# Substitutions in a minibinder against a Nitrospira thioredoxin-like protein

## The starting design

The starting design is a helical minibinder of 65 residues, modelled against a thioredoxin-like fold domain-containing protein from Nitrospira. The target sequence may cover just one domain. Every structure and change in binding described here is computed, and none has been measured.

Target: MQREARSALAKYDLLVLPDDHVVGPAAAPMTLIAYCDFECPYCREAQPLLHRLRERHSTRLRFVYRHFPLVRKHPHAQLAAEASVAAGLQDRFWPMHDVLFQNQDHLELDDLYLYAAMAGLDVPHFKGDLHAGVGVLKVRRDVLSGHRCGVQGTPTFFVNNVLVSNSDELEQAVSRQAKKG

Starting binder: MEELDEDERLFLELYAEQSDDVDDIIRIVKHFKNPKAALALIIKKLREKGYSDQEIADAVKRHLR

Predicted complex (target, then binder):
Amino acid sequence: MQREARSALAKYDLLVLPDDHVVGPAAAPMTLIAYCDFECPYCREAQPLLHRLRERHSTRLRFVYRHFPLVRKHPHAQLAAEASVAAGLQDRFWPMHDVLFQNQDHLELDDLYLYAAMAGLDVPHFKGDLHAGVGVLKVRRDVLSGHRCGVQGTPTFFVNNVLVSNSDELEQAVSRQAKKG
Amino acid sequence: MEELDEDERLFLELYAEQSDDVDDIIRIVKHFKNPKAALALIIKKLREKGYSDQEIADAVKRHLR
């Protein structure tokens, strides 16, 4: 268990911020935060479950995607995360998010340009944004927030601030929080 | 005088510890509030990981001017 002393600010790290990638009702009684890596196979495998939970609880669940690229294992994860943030500047984060996970084995720079086109982005503008590193600071903040909250791998979930360290337990954790309503 | 704030220092230490991509580590440096201090820390970490001074210098030239 990580030391609780360094987590004095951890509860603030789980607050949803204006520039978080969010879908679902702003006033939802449940907030599901996922710390994920676009090159992580377990994160890809979790996507069907996450989509199902968002549909089942569409009026009660707010879903937040947070970046946690595992740069030691996944050589393209950092840039893919930055690309998704750049897509978000054109209001296309979620289409880009889906395309990235659907094509997880092909995340080279030229692939990212193709996915930007598929996600409906202005590609020349996206290329400039990606080159300028516009996503670096958002990804950095997400990584630090995850680290402070004890995230050590992906996917890691928080359902109303309760840690769920793998997707196998996620559906049950969401069901428990839905009953507290 | 010019020091990294605690968040920037922590992120650089975590990133440099985990990444094997010297070019990417150096690229990240330019987005920090104090790039000079960040570069000094990254160079120290890359040396600790066994990268040669030439490898580090080459990466810096590709990403910073």
């Amino acid at each position: 268990m990580q030391r609780e002393a360094r987590s004095a600010l951890a509860k603030y790290d789980l607050l949803v911020l204006p520039d978080d990638h969010v879908v679902g009702p702003a006033a939802a009684p449940m907030t599901l935060i996922a710390y994920c890596d676009f090159e992580c196979p377990y994160c890809r495998e979790a996507q069907p479950l996450l989509h199902r939970l968002r549909e089942r609880h569409s009026t009660r669940l707010r879903f937040v995607y947070r970046h946690f690229p595992l740069v030691r294992k996944h050589p393209h994860a950092q840039l893919a995360a930055e690309a998704s943030v750049a897509a978000g500047l054109q209001d296309r984060f979620w289409p880009m998010h889906d395309v990235l996970f659907q094509n997880q084995d092909h995340l080279e720079l030229d692939d990212l340009y193709l996915y930007a086109a598929m996600a409906g982005l202005d590609v020349p503008h996206f290329k400039g944004d990606l080159h300028a590193g516009v996503g670096v600071l958002k990804v950095r903040r997400d990584v630090l927030s995850g680290h402070r909250c004890g995230v050590q791998g992906t996917p890691t979930f928080f359902v109303n601030n309760v840690l769920v360290s793998n997707s196998d337990e996620l559906e049950q954790a969401v069901s428990r929080q839905a009953k507290k309503g | 005088m010019e020091e990294l704030d605690e968040d920037e220092r922590l992120f650089l230490e975590l990133y440099a510890e985990q990444s094997d991509d010297v070019d990417d580590i150096i690229r990240i440096v330019k987005h920090f509030k104090n790039p000079k201090a960040a570069l000094a820390l990254i160079i120290k970490k890359l040396r600790e990981k066994g990268y040669s001074d030439q490898e580090i210098a080459d990466a810096v030239k590709r990403h910073l001017r």

The binder's first helix lies along a target helix. Binder Asp7 and Glu8 form salt bridges with target Arg148 and Arg140, while binder Leu10, Phe11 and Leu14 cover the stretch from target Arg140 to His147. Farther along, binder Tyr15 and Gln18 reach the target loop bearing Val71. The second helix and the following loop add Arg27, Ile28, His31 and Phe32.

Each mutant is made from the incumbent, the best design so far, and compared with it.

## Phenylalanine in place of Gln18 and His31

Binder Gln18, in the first helix, rests against target Val71 and Arg72, and the loop residue His31 against target Gly133 and Val136. The double phenylalanine variant is predicted to be far less able to bind the target.

The model cannot place it reliably, so its contacts are unknown. Either ring may fit poorly where a more polar side chain sat, but their effects cannot be separated.

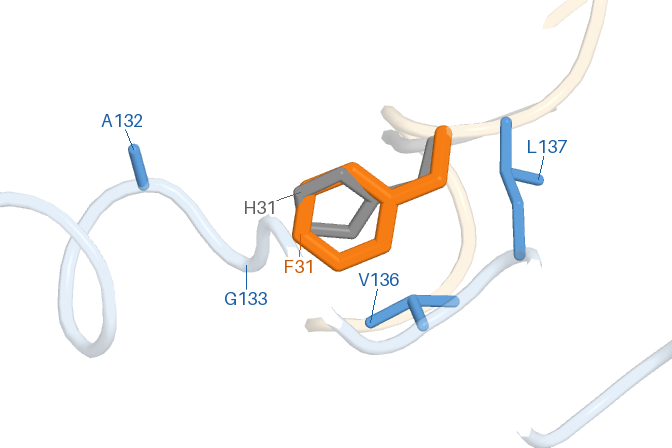
Phenylalanine in place of binder His31 near target Gly133 and Val136, laid onto the incumbent's pose, with the old side chain gray, the new one orange and target residues blue. Each close-up shows one of several predicted models, with close polar atoms joined by dashes; some don't hold up in repeat predictions, and the text doesn't count them.

## Leucine in place of Tyr15 and Glu17

In the binder's first helix, Tyr15 lies against target Val71 and Gln78, while Glu17 only grazes target Arg72. Where leucine replaces both, predicted affinity drops sharply.

No dependable arrangement emerges. Leucine may not fill the space of the aromatic ring, though losing a negative charge near target Arg72 could also matter.

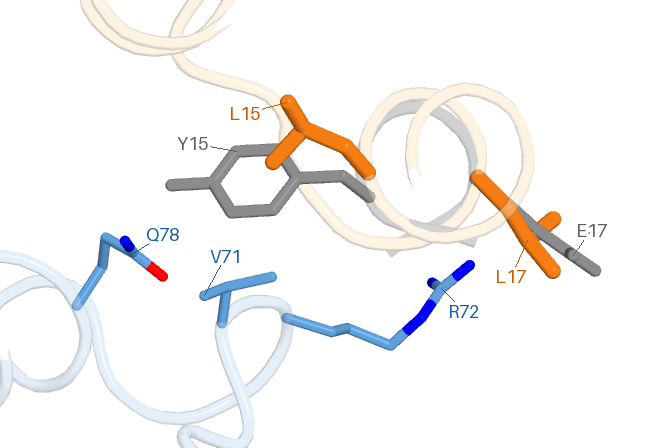
Leucine in place of binder Tyr15 and Glu17, with target Val71, Arg72 and Gln78.

## Arginine in place of Glu8

Binder Glu8 pairs with target Arg140 from the first helix. Putting arginine here is computed to destabilize the complex severely.

The binding mode becomes uncertain. The likely cause is charge reversal, which removes a salt bridge and would bring positive side chains together.

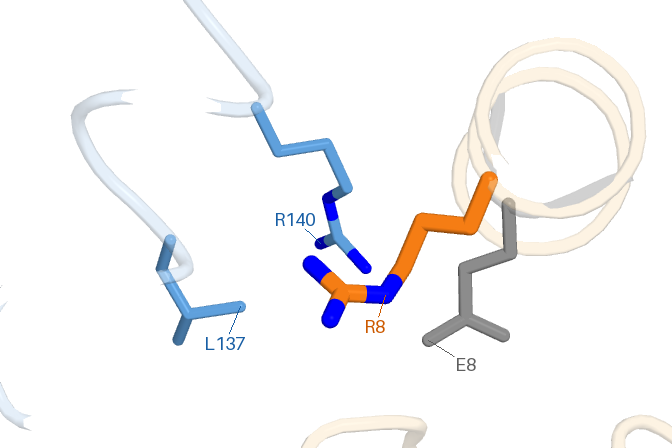
Arginine in place of binder Glu8, laid onto the incumbent's pose near target Leu137 and Arg140.

## Tyrosine in place of Asp7, valine in place of Phe32

Binder Asp7 touches target Leu144 and pairs with Arg148, while the binder's loop residue Phe32 leans on target Arg140. This variant is expected to bind much less well.

Its position on the target is unresolved. Tyrosine cannot form the salt bridge and valine has less reach than phenylalanine, so either could contribute.

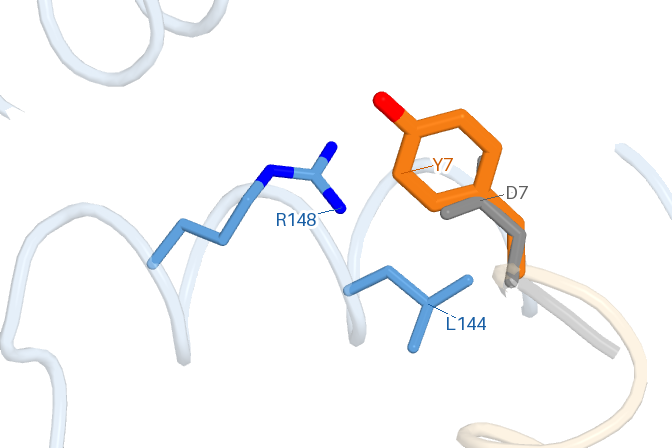
Tyrosine in place of binder Asp7, with target Leu144 and Arg148.

## Asparagine in place of Asp7

This time binder Asp7, the partner of target Arg148, changes alone. With asparagine there, modelled affinity falls steeply.

Again there is no trustworthy placement. Asparagine is nearly the same size as aspartate but neutral, which suggests that the charge is what matters.

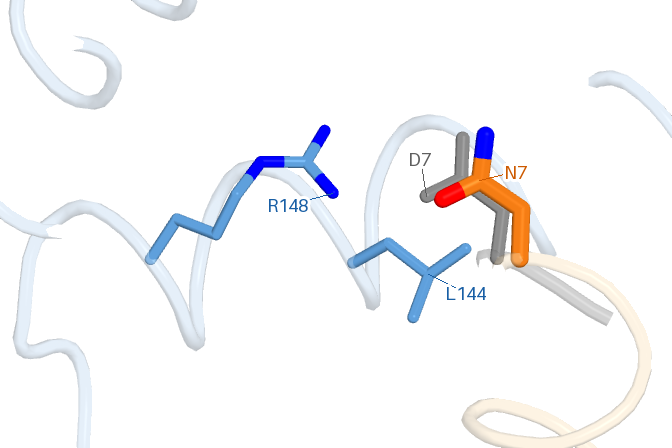
Asparagine in place of binder Asp7, beside target Leu144 and Arg148.

## Threonine in place of Tyr15, tryptophan in place of Gln18

Binder Tyr15 and Gln18 both meet target Val71, and reach target Gln78 and Arg72 respectively. The predicted outcome is a greatly destabilized complex.

The mutant finds no settled position. Threonine might leave a gap and tryptophan might crowd the target loop, but neither is tested alone.

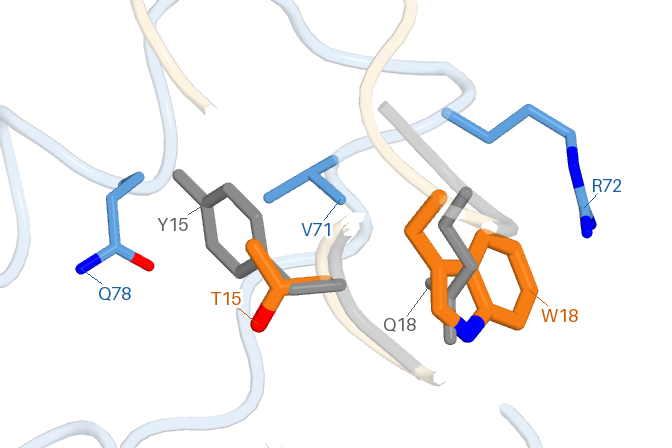
Threonine in place of binder Tyr15 and tryptophan in place of Gln18, laid onto the incumbent's pose near target Val71, Arg72 and Gln78.

## Glutamate in place of Ser19

Binder Ser19, in the loop after the first helix, just brushes target Val71. The glutamate variant is predicted to be less able to bind.

Its placement is unreliable. A charge may be unwelcome beside the nonpolar valine, or the loop may need a small residue.

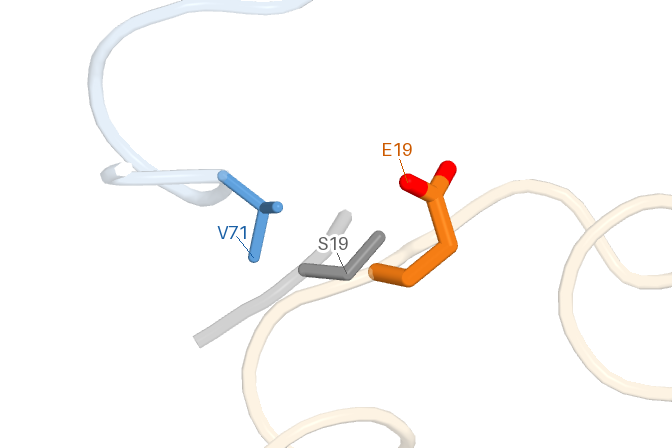
Glutamate in place of binder Ser19, with target Val71.

## Serine in place of Asp7, methionine in place of Phe11

Binder Asp7 pairs with target Arg148, and Phe11, a turn along the helix, covers target Arg140, Val143 and Leu144. Where both are replaced, computed affinity declines heavily.

No clear docking remains. Given the asparagine result, losing the charge could be enough, so the effect of methionine is unknown.

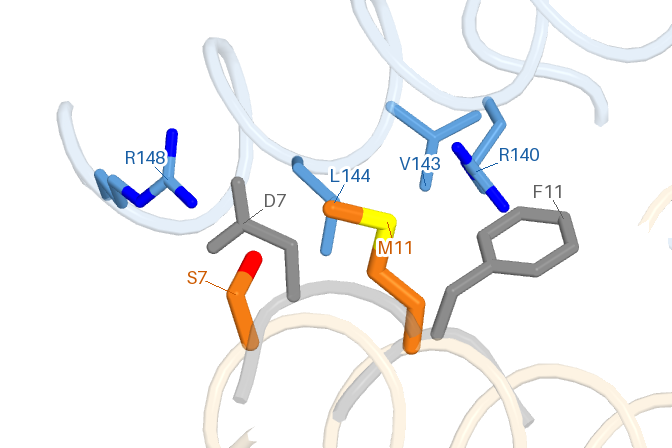
Serine in place of binder Asp7 and methionine in place of Phe11, laid onto the incumbent's pose near target Arg140, Val143, Leu144 and Arg148.

## Asparagine in place of Asp7, histidine in place of Tyr15

These substitutions alter the binder's contacts with target Leu144 and Arg148 at one end of the first helix, and with Val71 and Gln78 toward the other. Together they are predicted to destabilize the complex markedly.

The geometry is again uncertain. Asparagine alone is already very costly in the model, so this says little about histidine.

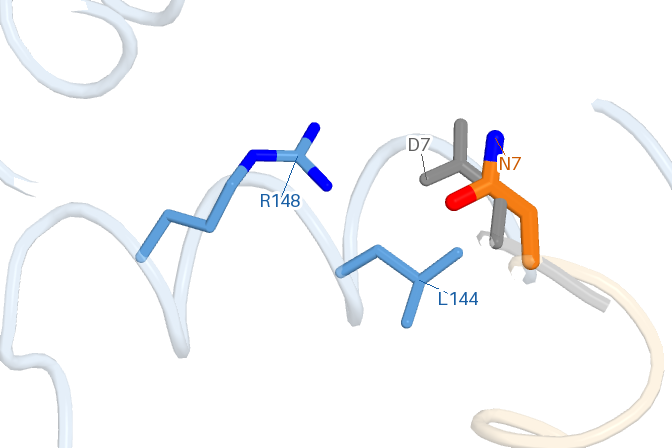
Asparagine in place of binder Asp7 in the double mutant, with target Leu144 and Arg148.

## Arginine in place of Glu8, phenylalanine in place of Arg27

Binder Glu8 forms a salt bridge with target Arg140, as does Arg27, in the binder's second helix, with target Glu82. The variant is expected to be far less able to bind.

The model offers no credible complex. Neither pairing is possible now, but reversing the charge of Glu8 could account for the result by itself.

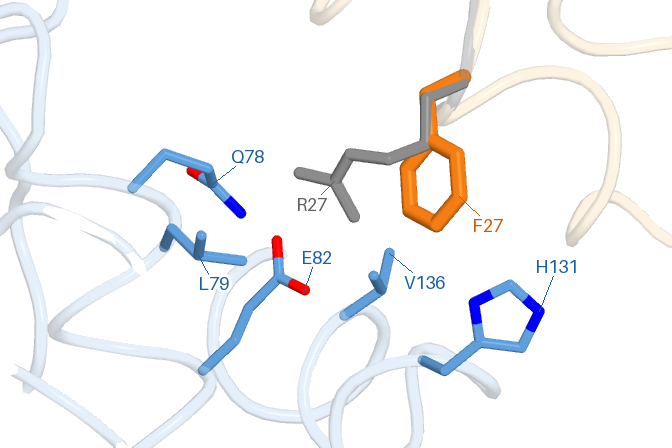
Phenylalanine in place of binder Arg27, laid onto the incumbent's pose near target Gln78, Leu79, Glu82, His131 and Val136.

## Phenylalanine in place of Tyr15

Binder Tyr15 rests on target Val71 and Gln78. Where phenylalanine replaces it, predicted affinity is essentially preserved, and the incumbent stays.

The new ring touches the same residues. In this background the ring appears to do the work, with the hydroxyl dispensable.

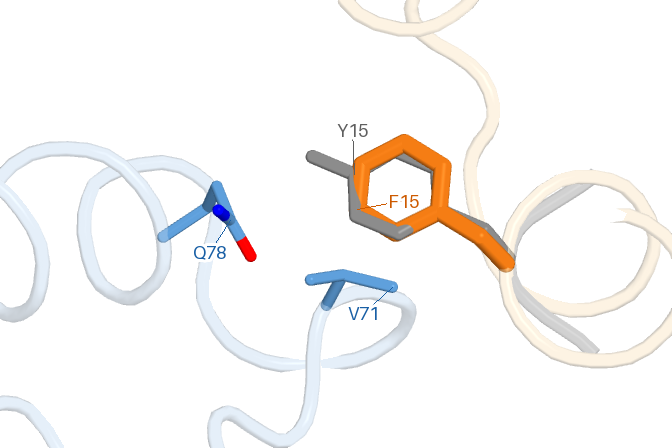
Phenylalanine in place of binder Tyr15, with target Val71 and Gln78.

## Glutamate in place of Asp7, tyrosine in place of Phe11

Binder Asp7 meets target Leu144 and Arg148, and Phe11 meets target Arg140, Val143 and Leu144. The substitutions leave the complex about as stable in the model, and are not carried forward.

Glutamate keeps the packing and the salt bridge, and tyrosine covers the same patch as phenylalanine. Retaining an acid and an aromatic ring seems sufficient.

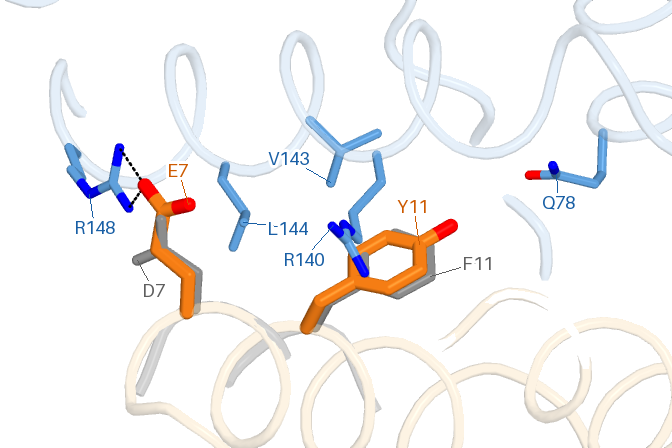
Glutamate in place of binder Asp7 and tyrosine in place of Phe11, with target Gln78, Arg140, Val143, Leu144 and Arg148.

## Leucine in place of Asp24

Asp24, in the binder's second helix, makes only glancing contact with target Gln78. The leucine variant is predicted to be better able to bind, and becomes the incumbent.

Leu24 sits against target Val71 and Gln78. Binder Tyr15 also gains a hydrogen bond to target Gln78, and binder Ser19 settles onto target Val71. A nonpolar side chain probably suits this spot better than a charge with no apparent partner, and may help seat its neighbours.

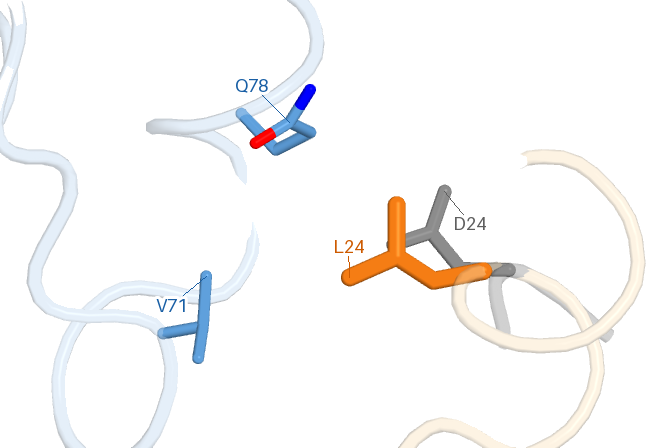
Leucine in place of binder Asp24, with target Val71 and Gln78.

## Alanine in place of Val29, proline in place of His31

Binder Val29, in the second helix, has no lasting contact with the target, while His31 touches target Gly133 and Val136. With both substitutions, predicted affinity climbs, and this mutant takes over as the incumbent.

Ala29 remains off the interface, and Pro31 meets target Val136 and Leu137. Binder Gln18 loses a backbone hydrogen bond with target Arg72, and binder Phe32 leaves target Arg140. Proline may stiffen the loop while offering a compact nonpolar surface, though alanine could share the credit.

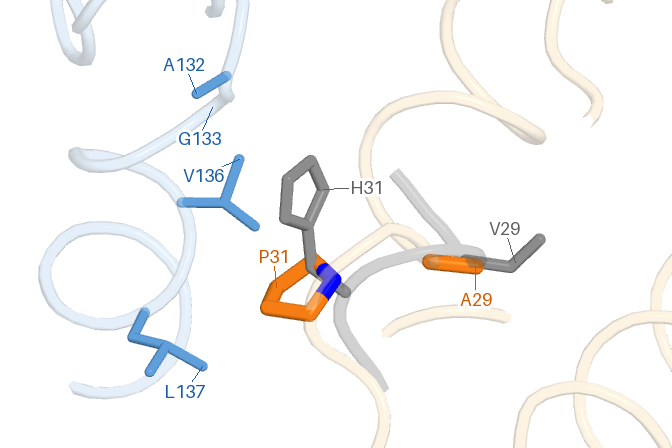
Alanine in place of binder Val29 and proline in place of His31, with target Ala132, Gly133, Val136 and Leu137.

## Methionine in place of Lys30

Binder Lys30, in the second helix, hydrogen-bonds to the backbone of target His131. Methionine here leaves the computed stability of the complex about unchanged, and is not kept.

Met30 makes no persistent target contact. Binder Phe32 regains target Arg140, while binder Leu24 loses target Val71. The lysine's hydrogen bond may be worth little, or these shifts may offset its loss.

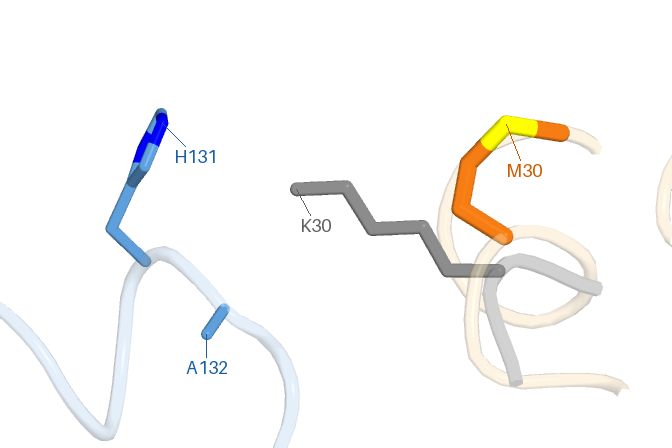
Methionine in place of binder Lys30, with target His131 and Ala132.

## Phenylalanine in place of Leu41, valine in place of Ile42

Both residues lie in the binder's third helix, and neither touches the target consistently. The variant is predicted to be better able to bind, and becomes the incumbent.

The new side chains also stay off the interface. Binder Pro31 trades target Leu137 for Gly133, and binder Leu24 loses target Val71. These contacts do not explain the gain, which might come from repacking within the binder.

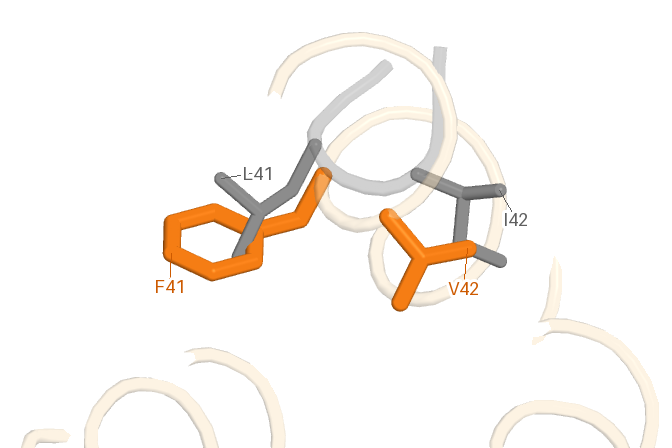
Phenylalanine in place of binder Leu41 and valine in place of Ile42, with no target residue close enough to be drawn.

## Proline in place of Ile25, isoleucine in place of Ala57

Ile25 and Ala57, in the binder's second and fourth helices, have no regular contact with the target. Where both are replaced, modelled affinity holds roughly level, so the incumbent stays.

Neither new residue engages the target. Binder Leu24 regains target Val71 and binder Phe32 meets target Leu137, while binder Ser19 loses target Val71. These rearrangements seem to have little net effect.

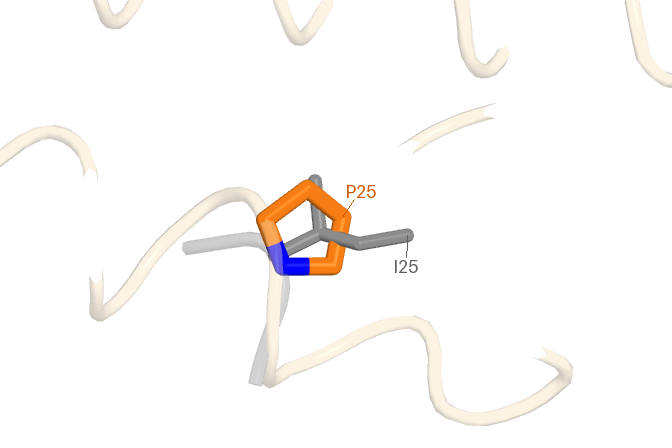
Proline in place of binder Ile25, with no target residue near enough to be drawn.

## The best design

The best design carries Leu24, Ala29, Pro31, Phe41 and Val42. It is predicted to bind far better than the start, with a confidently modelled interface.

Final binder: MEELDEDERLFLELYAEQSDDVDLIIRIAKPFKNPKAALAFVIKKLREKGYSDQEIADAVKRHLR

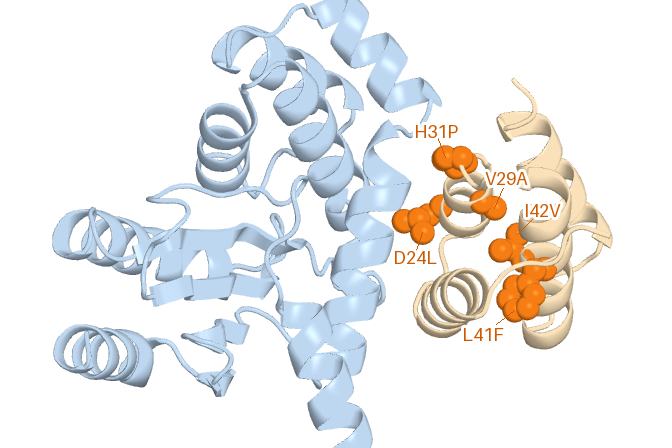
The final complex, with the target pale blue, the binder pale orange and side chains that differ from the start as orange spheres.

## What this target wants from a binder

The predictions favor acids at binder positions 7 and 8, facing target Arg148 and Arg140. Aspartate serves at position 7, as does glutamate, tested alongside Tyr11. Between the arginines, they favor an aromatic ring at position 11 over target Val143 and Leu144. Binder Leu10 and Leu14 flank it on target Leu144 and His147, though neither is varied.

Around target Val71 and Gln78, the predictions favor tyrosine or phenylalanine at binder position 15, serine over glutamate at 19, and leucine over aspartate at 24. In the final model, binder Ile28 also rests on target Gln78, Arg27 pairs with target Glu82, and Phe32 lies on target Arg140, although the need for each is not isolated. Binder Pro31 covers target Gly133 and Val136, and is favored together with Ala29. Away from the interface, Phe41 and Val42 are favored as a pair.

The clearest things to avoid, by these predictions, are neutralizing binder position 7, reversing the charge at 8 and placing glutamate at 19. Smaller side chains at 15 and bulky rings at 18 are also suspect, but they appear only in double mutants.